# Designing a minibinder for a phage coil containing protein

The target is a coil containing protein from unclassified Caudoviricetes, possibly a single domain of it.

Target sequence: MEQQESFDTLEDLATNDLEVMLTSKYITSEKLKTWLTSTKEGKAISGELVSMHEQAIDSFTNCDASNVEAMQKAKMDLELTKKVYEFFNGIFQDGEIARKQLSGELE

Starting binder: MAAAARALVKALTPELGGNPPFVRFVDLLFTFAGDDPEIAEIFFELVLKLYRLYREYRRRRDRNRRRRRRRRRR

In silico complex, binder last:
């Protein structure tokens, strides 16, 4: 019975699981980045996000200060667009960190 | 996971219907995801986060509207 080989195999599987997870984060980041910059669909999504952000800014800037409900809606629209930016940037940052971990650059 | 994401989007669309640009953005996200389960999961997480923010705003707005109605009924 090759207990040592089985133990080494389990250690290899655990290391492989980490490398698979990090590789997945990197590939996901690169796929999303490429889609957003290089495809018609991704450019449409990016353009819509910019449009939403600009509309939210315009609503906030042009809103009558005495209209509290309109001000709060404009603030919510801004918060929604900021959350989308933060979410995408988080994926890109996680992908870059994963790339550095896979290459040994980050230790 | 794709079926669950589509069901959630259907449930969220009426809640977000008062924000047409945001509804259009969510529609684009799931059109973009297509049949890619990894991308669909990513957009599902995003939509959940956006939904929670919007629900919190709607709850505050509805409370404020009820308070204003009570003041006007003196």
């Amino acid at each position: 019975m090759e207990q040592q080989e089985s133990f080494d195999t389990l250690e290899d599987l655990a290391t492989n699981d980490l490398e698979v997870m990090l590789t997945s984060k990197y590939i996901t980041s690169e796929k999303l980045k490429t889609w957003l910059t290089s495809t018609k669909e991704g450019k449409a999504i990016s353009g819509e996000l910019v449009s939403m952000h600009e509309q939210a800014i315009d609503s906030f800037t042009n809103c009558d200060a005495s209209n509290v409900e309109a001000m709060q809606k404009a603030k919510m629209d801004l918060e929604l667009t900021k959350k989308v930016y933060e979410f995408f940037n988080g994926i890109f940052q996680d992908g870059e960190i994963a790339r550095k971990q896979l290459s040994g650059e980050l230790e | 996971m794709a079926a669950a994401a589509r069901a959630l989007v259907k449930a969220l669309t009426p809640e977000l219907g008062g924000n047409p640009p945001f509804v259009r953005f969510v529609d684009l996200l799931f059109t973009f995801a297509g049949d890619d389960p990894e991308i669909a999961e990513i957009f599902f997480e995003l939509v959940l986060k956006l939904y929670r923010l919007y629900r919190e705003y709607r709850r505050r707005r509805d409370r404020n509207r009820r308070r204003r109605r009570r003041r006007r009924r003196r």

Every structure and every effect on binding described here is a computational prediction, not a measurement.

## Helix 3 and the loop before helix 2

What do the binder mutations L46F and Y54Q mean for binding? It is predicted to fall sharply, so the starting design remains the baseline. L46 sits against the target's V84, F87 and F88, while Y54 only grazes its M76 and L80. Phenylalanine may be too bulky for that hydrophobic patch, but the variant cannot be placed reliably, so its contacts are unknown.

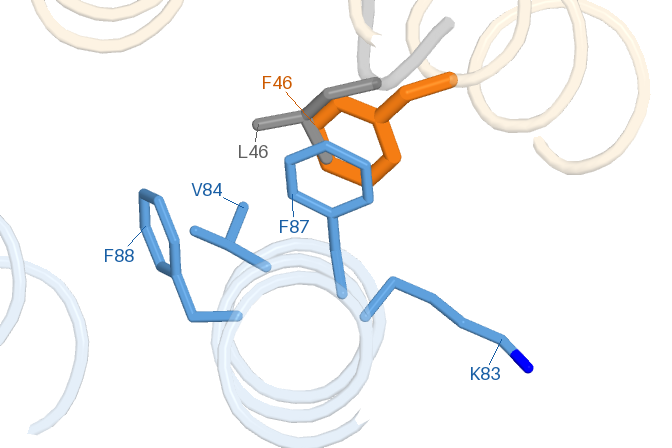
L46F beside the target's K83, V84, F87 and F88, with the old side chain gray, the new one orange and target residues blue. Throughout, dashed lines are the polar contacts of just the one model drawn; the text goes by what most predictions agree on, which may be fewer bonds.

Do N19H and Y57L reduce binding? No, they are predicted to increase it, and the variant becomes the baseline. In the loop, H19 keeps the hydrogen bond to the target's D77 and adds packing against K73 and M76. On helix 3, L57 trades the target's Q72 and K73 for E79 and L80 while keeping M76, a plausibly better setting for a nonpolar side chain. Either mutation could be responsible.

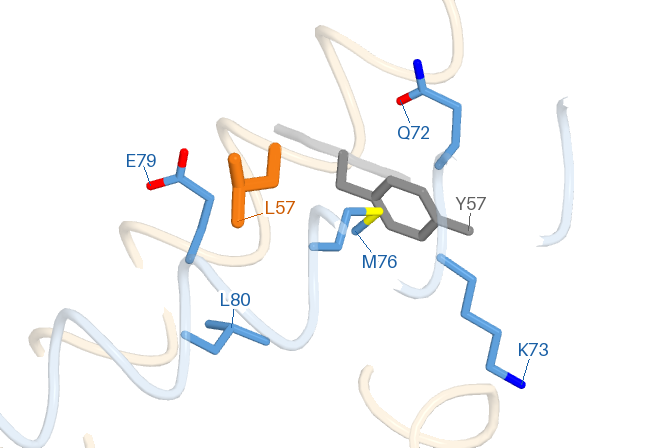
Y57L with the target's Q72, K73, M76, E79 and L80.

## Across helices 2 and 3

Would F22I and L28A, both on helix 2, tighten or loosen the grip? Loosen it, by prediction, so the baseline stays. I22 keeps the target's M52 and L80 but no longer reaches D77 or T81. A28 shifts from the target's E48 to I45, and the binder's F25 loses E48 and M52. Two smaller side chains may leave this face underpacked.

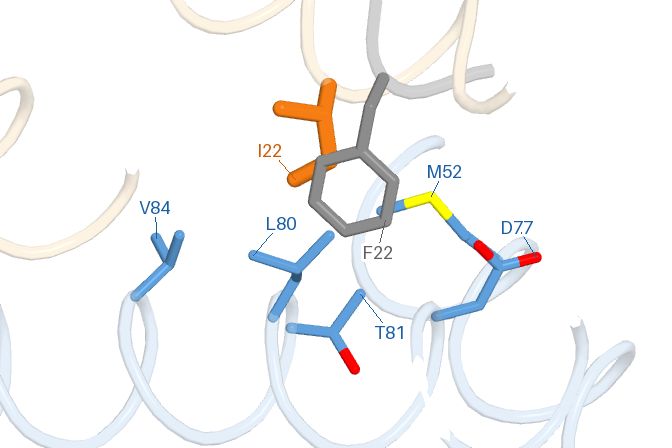
F22I with the target's M52, D77, L80, T81 and V84.

Does the F43I and R65F variant hold on more tightly? Seemingly not; its modelled grip loosens, and it is dropped. F43 lies against the target's W35 and F88, and R65 forms a salt bridge with its E69. Neither replacement makes lasting contact, so aromatic packing and a charge pair disappear together.

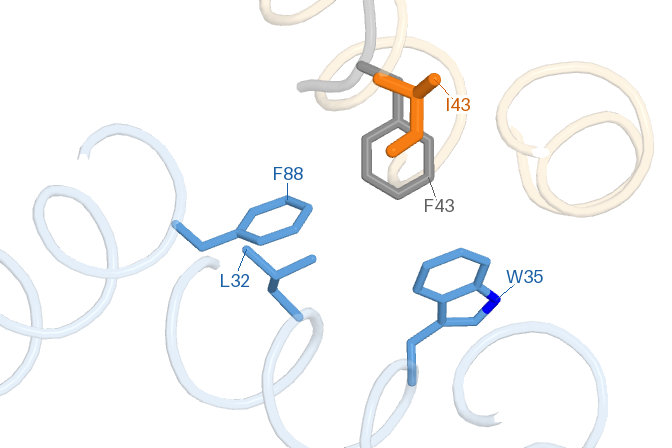
F43I with the target's L32, W35 and F88.

Is binding tighter, looser or the same with E45K and R61Y? About the same, as computed, and the baseline is unchanged. Position 45 touches the target's F87 with either charge, suggesting that the side chain's carbon stem is what counts. Y61 keeps the target's Q72 but loses M76, at no evident cost.

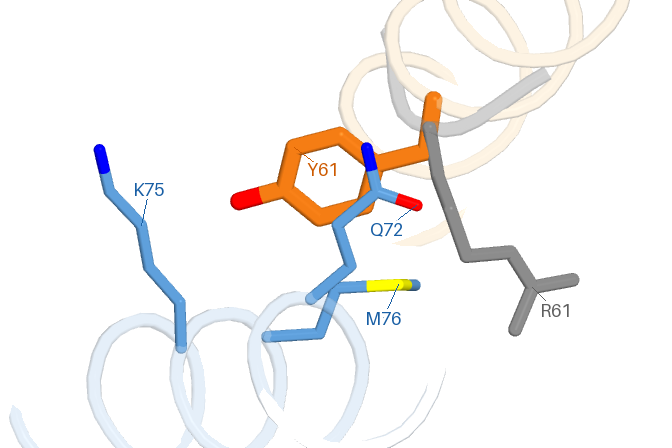
R61Y with the target's Q72, K75 and M76.

How do P21N and A33S affect binding? They are predicted to enhance it, and both join the baseline. Early in helix 2, N21 retains proline's contact with the target's M52 and adds a hydrogen bond to Q55, which proline's side chain cannot form. S33 merely brushes the target's W35, and the binder's R68 gains a salt bridge to E69. The hydrogen bond is an appealing explanation, though it is not tested alone.

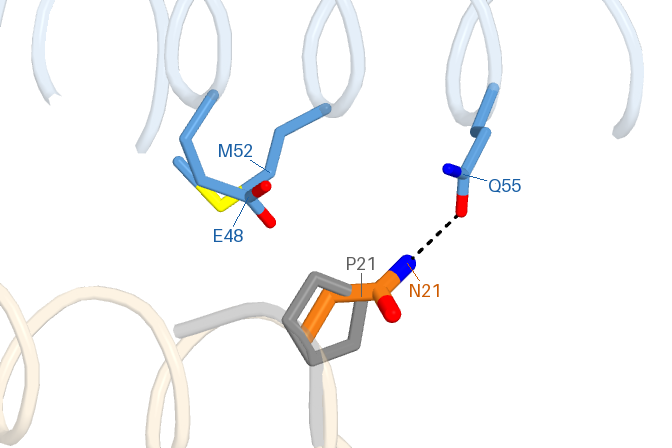
P21N with the target's E48, M52 and Q55.

Do F22L and K49T weaken binding? No, it is expected to hold, and the baseline stands. L22 keeps the target's M52 and L80 while giving up D77 and T81, and T49 touches its K83 instead of F87. An aromatic ring at position 22 therefore looks dispensable.

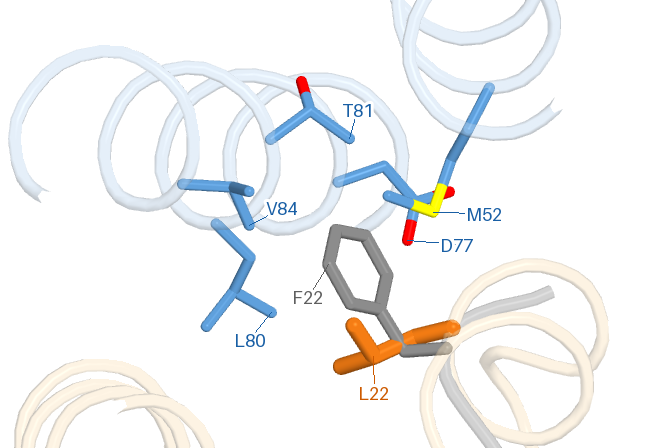
F22L with the target's M52, D77, L80, T81 and V84.

Would N21K and I39M strengthen or slacken the hold? Slacken it greatly, in the prediction, so neither is kept. K21 preserves the contacts with the target's M52 and Q55. On helix 3, however, I39 nestles against the target's K31, L32 and W35, whereas M39 reaches only K31. That lost hydrophobic packing is the likelier cause.

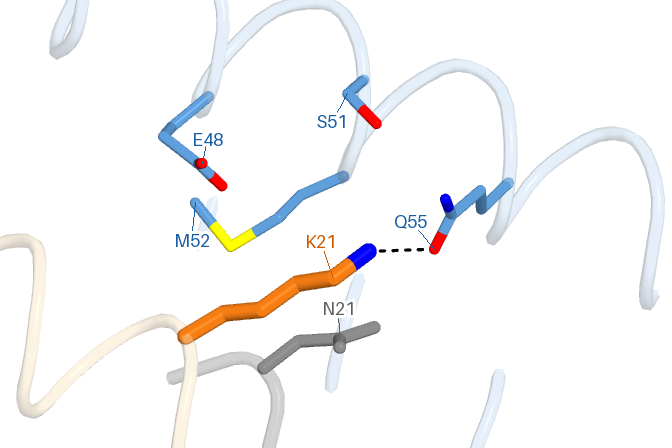
N21K with the target's E48, S51, M52 and Q55.

Does the variant with F22P and R65K grip more firmly? Seemingly not; its predicted grip is far looser, and it is set aside. P22 touches only the target's L80, and proline may also distort helix 2. K65 is still positive, yet both it and the binder's R68 lack the baseline's salt bridges to the target's E69.

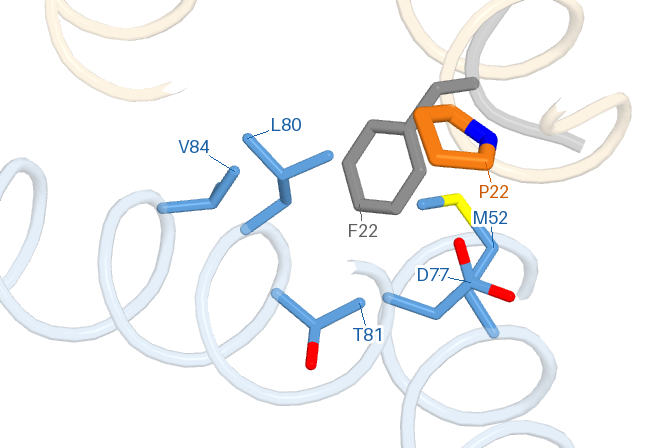
F22P with the target's M52, D77, L80, T81 and V84.

What is the verdict on L29I and L46V? Much looser computed binding, leaving the baseline in place. I29 only skims the target's I45, where leucine packs properly. V46 keeps the target's F87 but loses V84 and F88. Both replacements branch close to the backbone, which may spoil their reach. With larger and smaller residues both appearing in poor variants, position 46 seems to need leucine's shape.

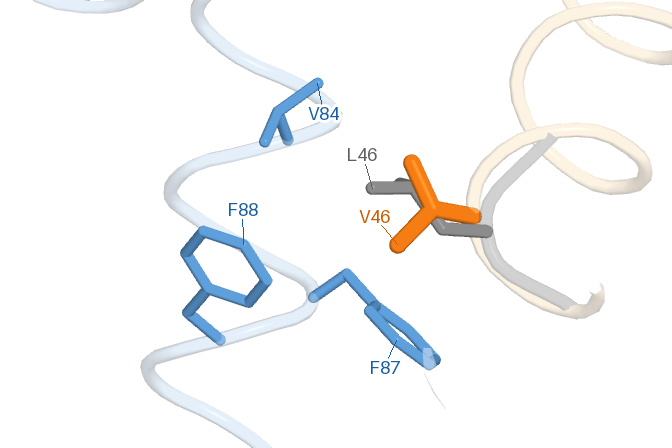
L46V with the target's V84, F87 and F88.

## Helix 2 and the start of helix 3

What follows from combining N21K and F22M? Predicted binding is essentially unaltered, so the baseline remains. K21 now hydrogen bonds to the target's S51 and rests against M52 and Q55, while M22 covers M52 and L80. Lysine's acceptance here strengthens the suspicion that I39M caused the earlier drop.

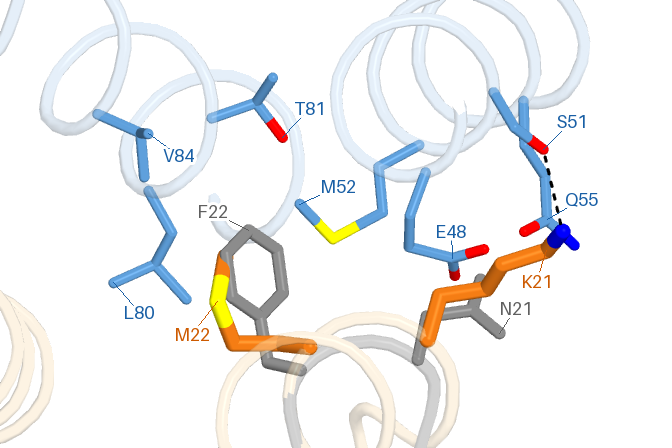
F22M and N21K with the target's E48, S51, M52, Q55, L80, T81 and V84.

Do F22Y and F43Y reduce binding? Yes, the predicted loss is large, and both are discarded. Y22 is left with only a glancing contact to the target's M52. Y43 keeps the target's L32 and F88 but loses W35. Each adds just a hydroxyl, which is probably hard to accommodate among nonpolar neighbours.

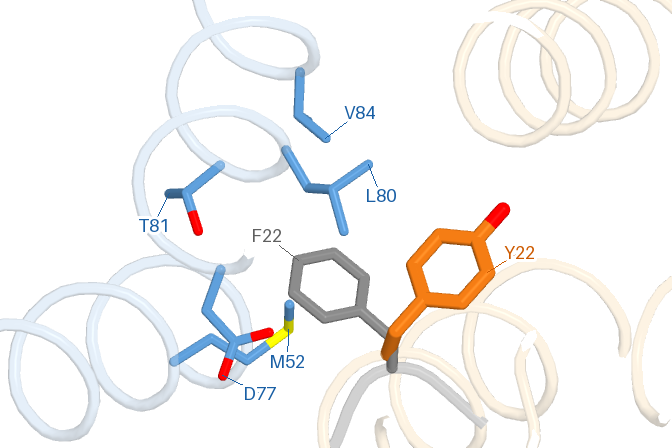
F22Y with the target's M52, D77, L80, T81 and V84.

Would S33L and I39W tighten or loosen the grip? Loosen it severely, as modelled, so the baseline holds. L33 loses serine's faint touch on the target's W35. W39 still meets the target's K31, L32 and W35, but the binder's nearby I42 comes away from T28 and L32. The large ring may be crowding its neighbour off the surface.

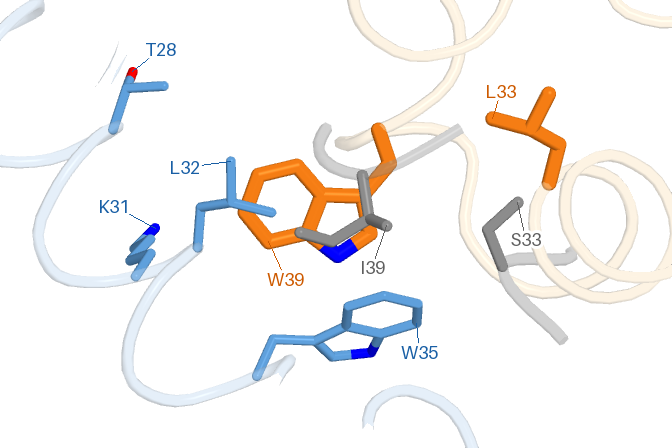
I39W and S33L with the target's T28, K31, L32 and W35.

Does the F22M and R58V variant hold on more tightly? Seemingly not; its predicted grip stays similar, and it is not adopted. M22 again keeps the target's M52 and L80 without D77 or T81. Position 58 hardly reaches the target's M76 as either residue, so little appears to be at stake there.

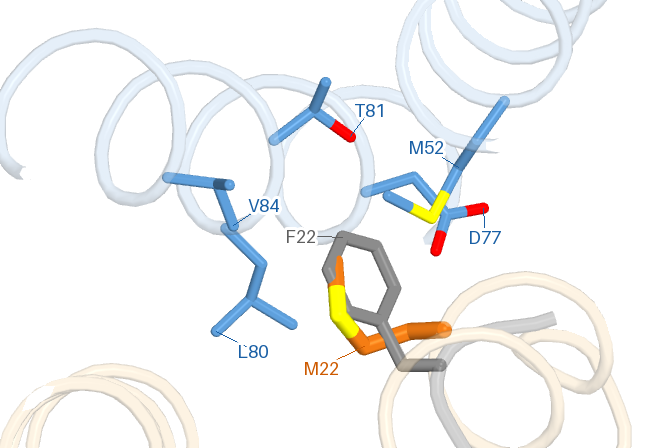
F22M with the target's M52, D77, L80, T81 and V84.

## The loop and its neighbouring helices

Tighter, looser or the same with H19F and R65I? Looser, by computation, and the baseline stays. F19 lies against the target's K73, M76 and D77, but cannot supply histidine's hydrogen bond to D77. I65 makes no stable contact, and the binder's R65 and R68 salt bridges to the target's E69 both vanish. Either loss of polar pairing could account for the decline.

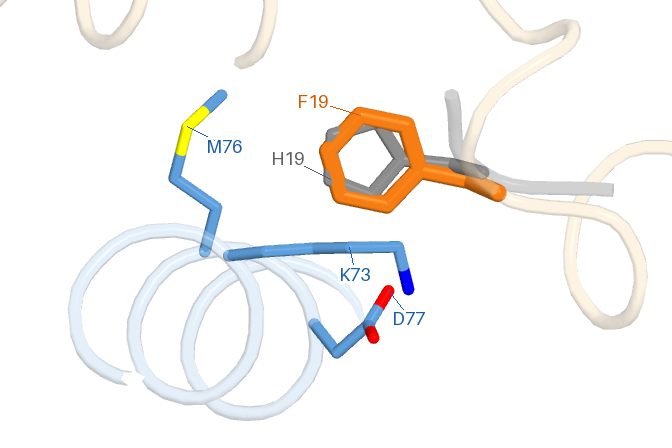
H19F with the target's K73, M76 and D77.

How does binding respond to N21W and I39W? It is predicted to drop steeply, so neither is carried forward. W21 gives up the hydrogen bond to the target's Q55 and spreads over M52, L80 and T81, apparently displacing the binder's F22 from M52 and D77. W39 loses the target's W35. Extra bulk seems to disrupt packing at both sites.

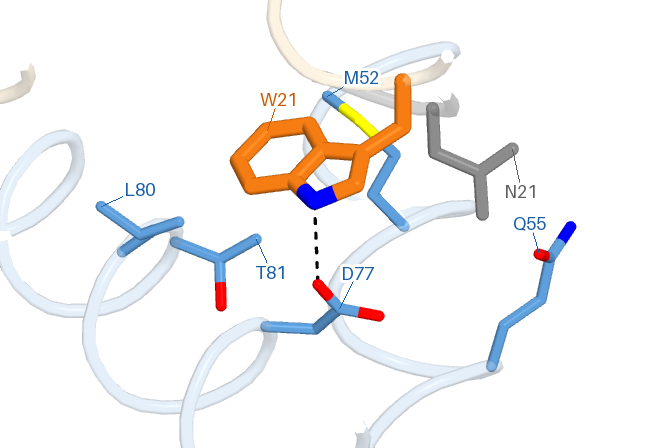
N21W with the target's M52, Q55, D77, L80 and T81.

Do F22M and D27R reduce binding? No, they are predicted to increase it, and this becomes the baseline. M22 keeps the target's M52 and L80, while position 27 on helix 2 has no persistent target contact before or after. The contacts do not explain the gain. F22M's two neutral pairings hint at D27R, perhaps through attraction to the acidic target, but that mutation is never tried alone.

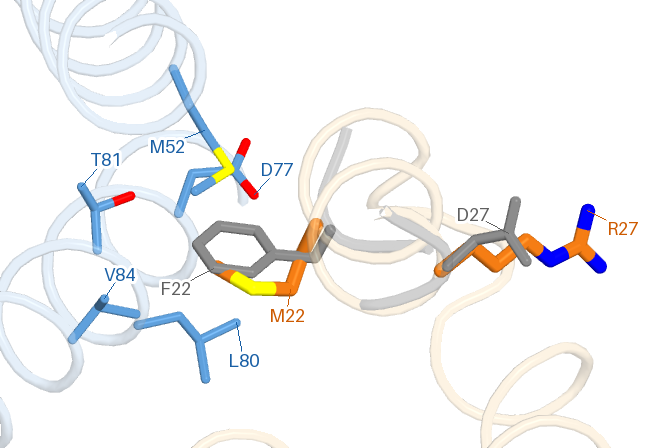
F22M and D27R with the target's M52, D77, L80, T81 and V84.

## What this target wants

The best design carries N19H, P21N, F22M, D27R, A33S and Y57L. It has a confidently modelled interface and far better predicted binding than the start.

Final binder: MAAAARALVKALTPELGGHPNMVRFVRLLFTFSGDDPEIAEIFFELVLKLYRLYRELRRRRDRNRRRRRRRRRR

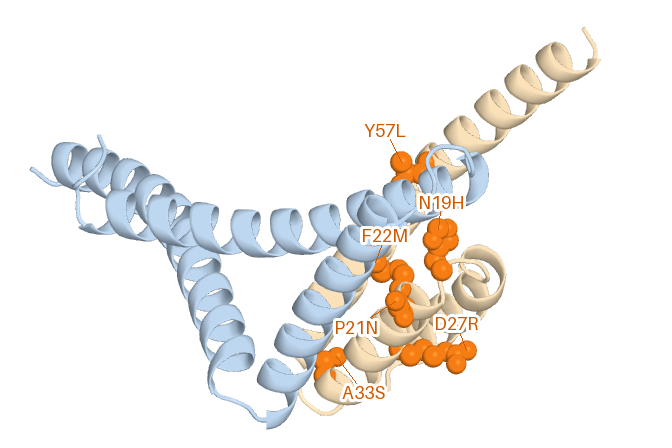
The final complex, with the target pale blue, the binder pale orange and side chains that differ from the start as orange spheres.

The predictions favor a closely fitted hydrophobic core, though paired mutations make each preference an inference. On helix 2, the binder's F25, L29 and F32 cover the target's I45 and its surroundings, and position 22 accepts methionine, leucine or phenylalanine against M52 and L80. On helix 3, the binder's I39, I42, F43 and L46 fit the patch formed by the target's L32, W35, V84, F87 and F88. The binder's L50, L53 and L57 continue that packing around the target's L80.

Around the core, they favor polar partners: histidine at 19 for the target's D77, asparagine at 21 for its Q55, and arginines at 65 and 68 for its E69. Salt bridges also link the binder's R24 to the target's E48, and its D36 and E38 to K31. Binder positions 45, 49, 58 and 61 appear more forgiving.

The predictions argue against resizing I39 or L46, replacing F43 or R65, and placing proline or tyrosine at 22 or tryptophan at 21.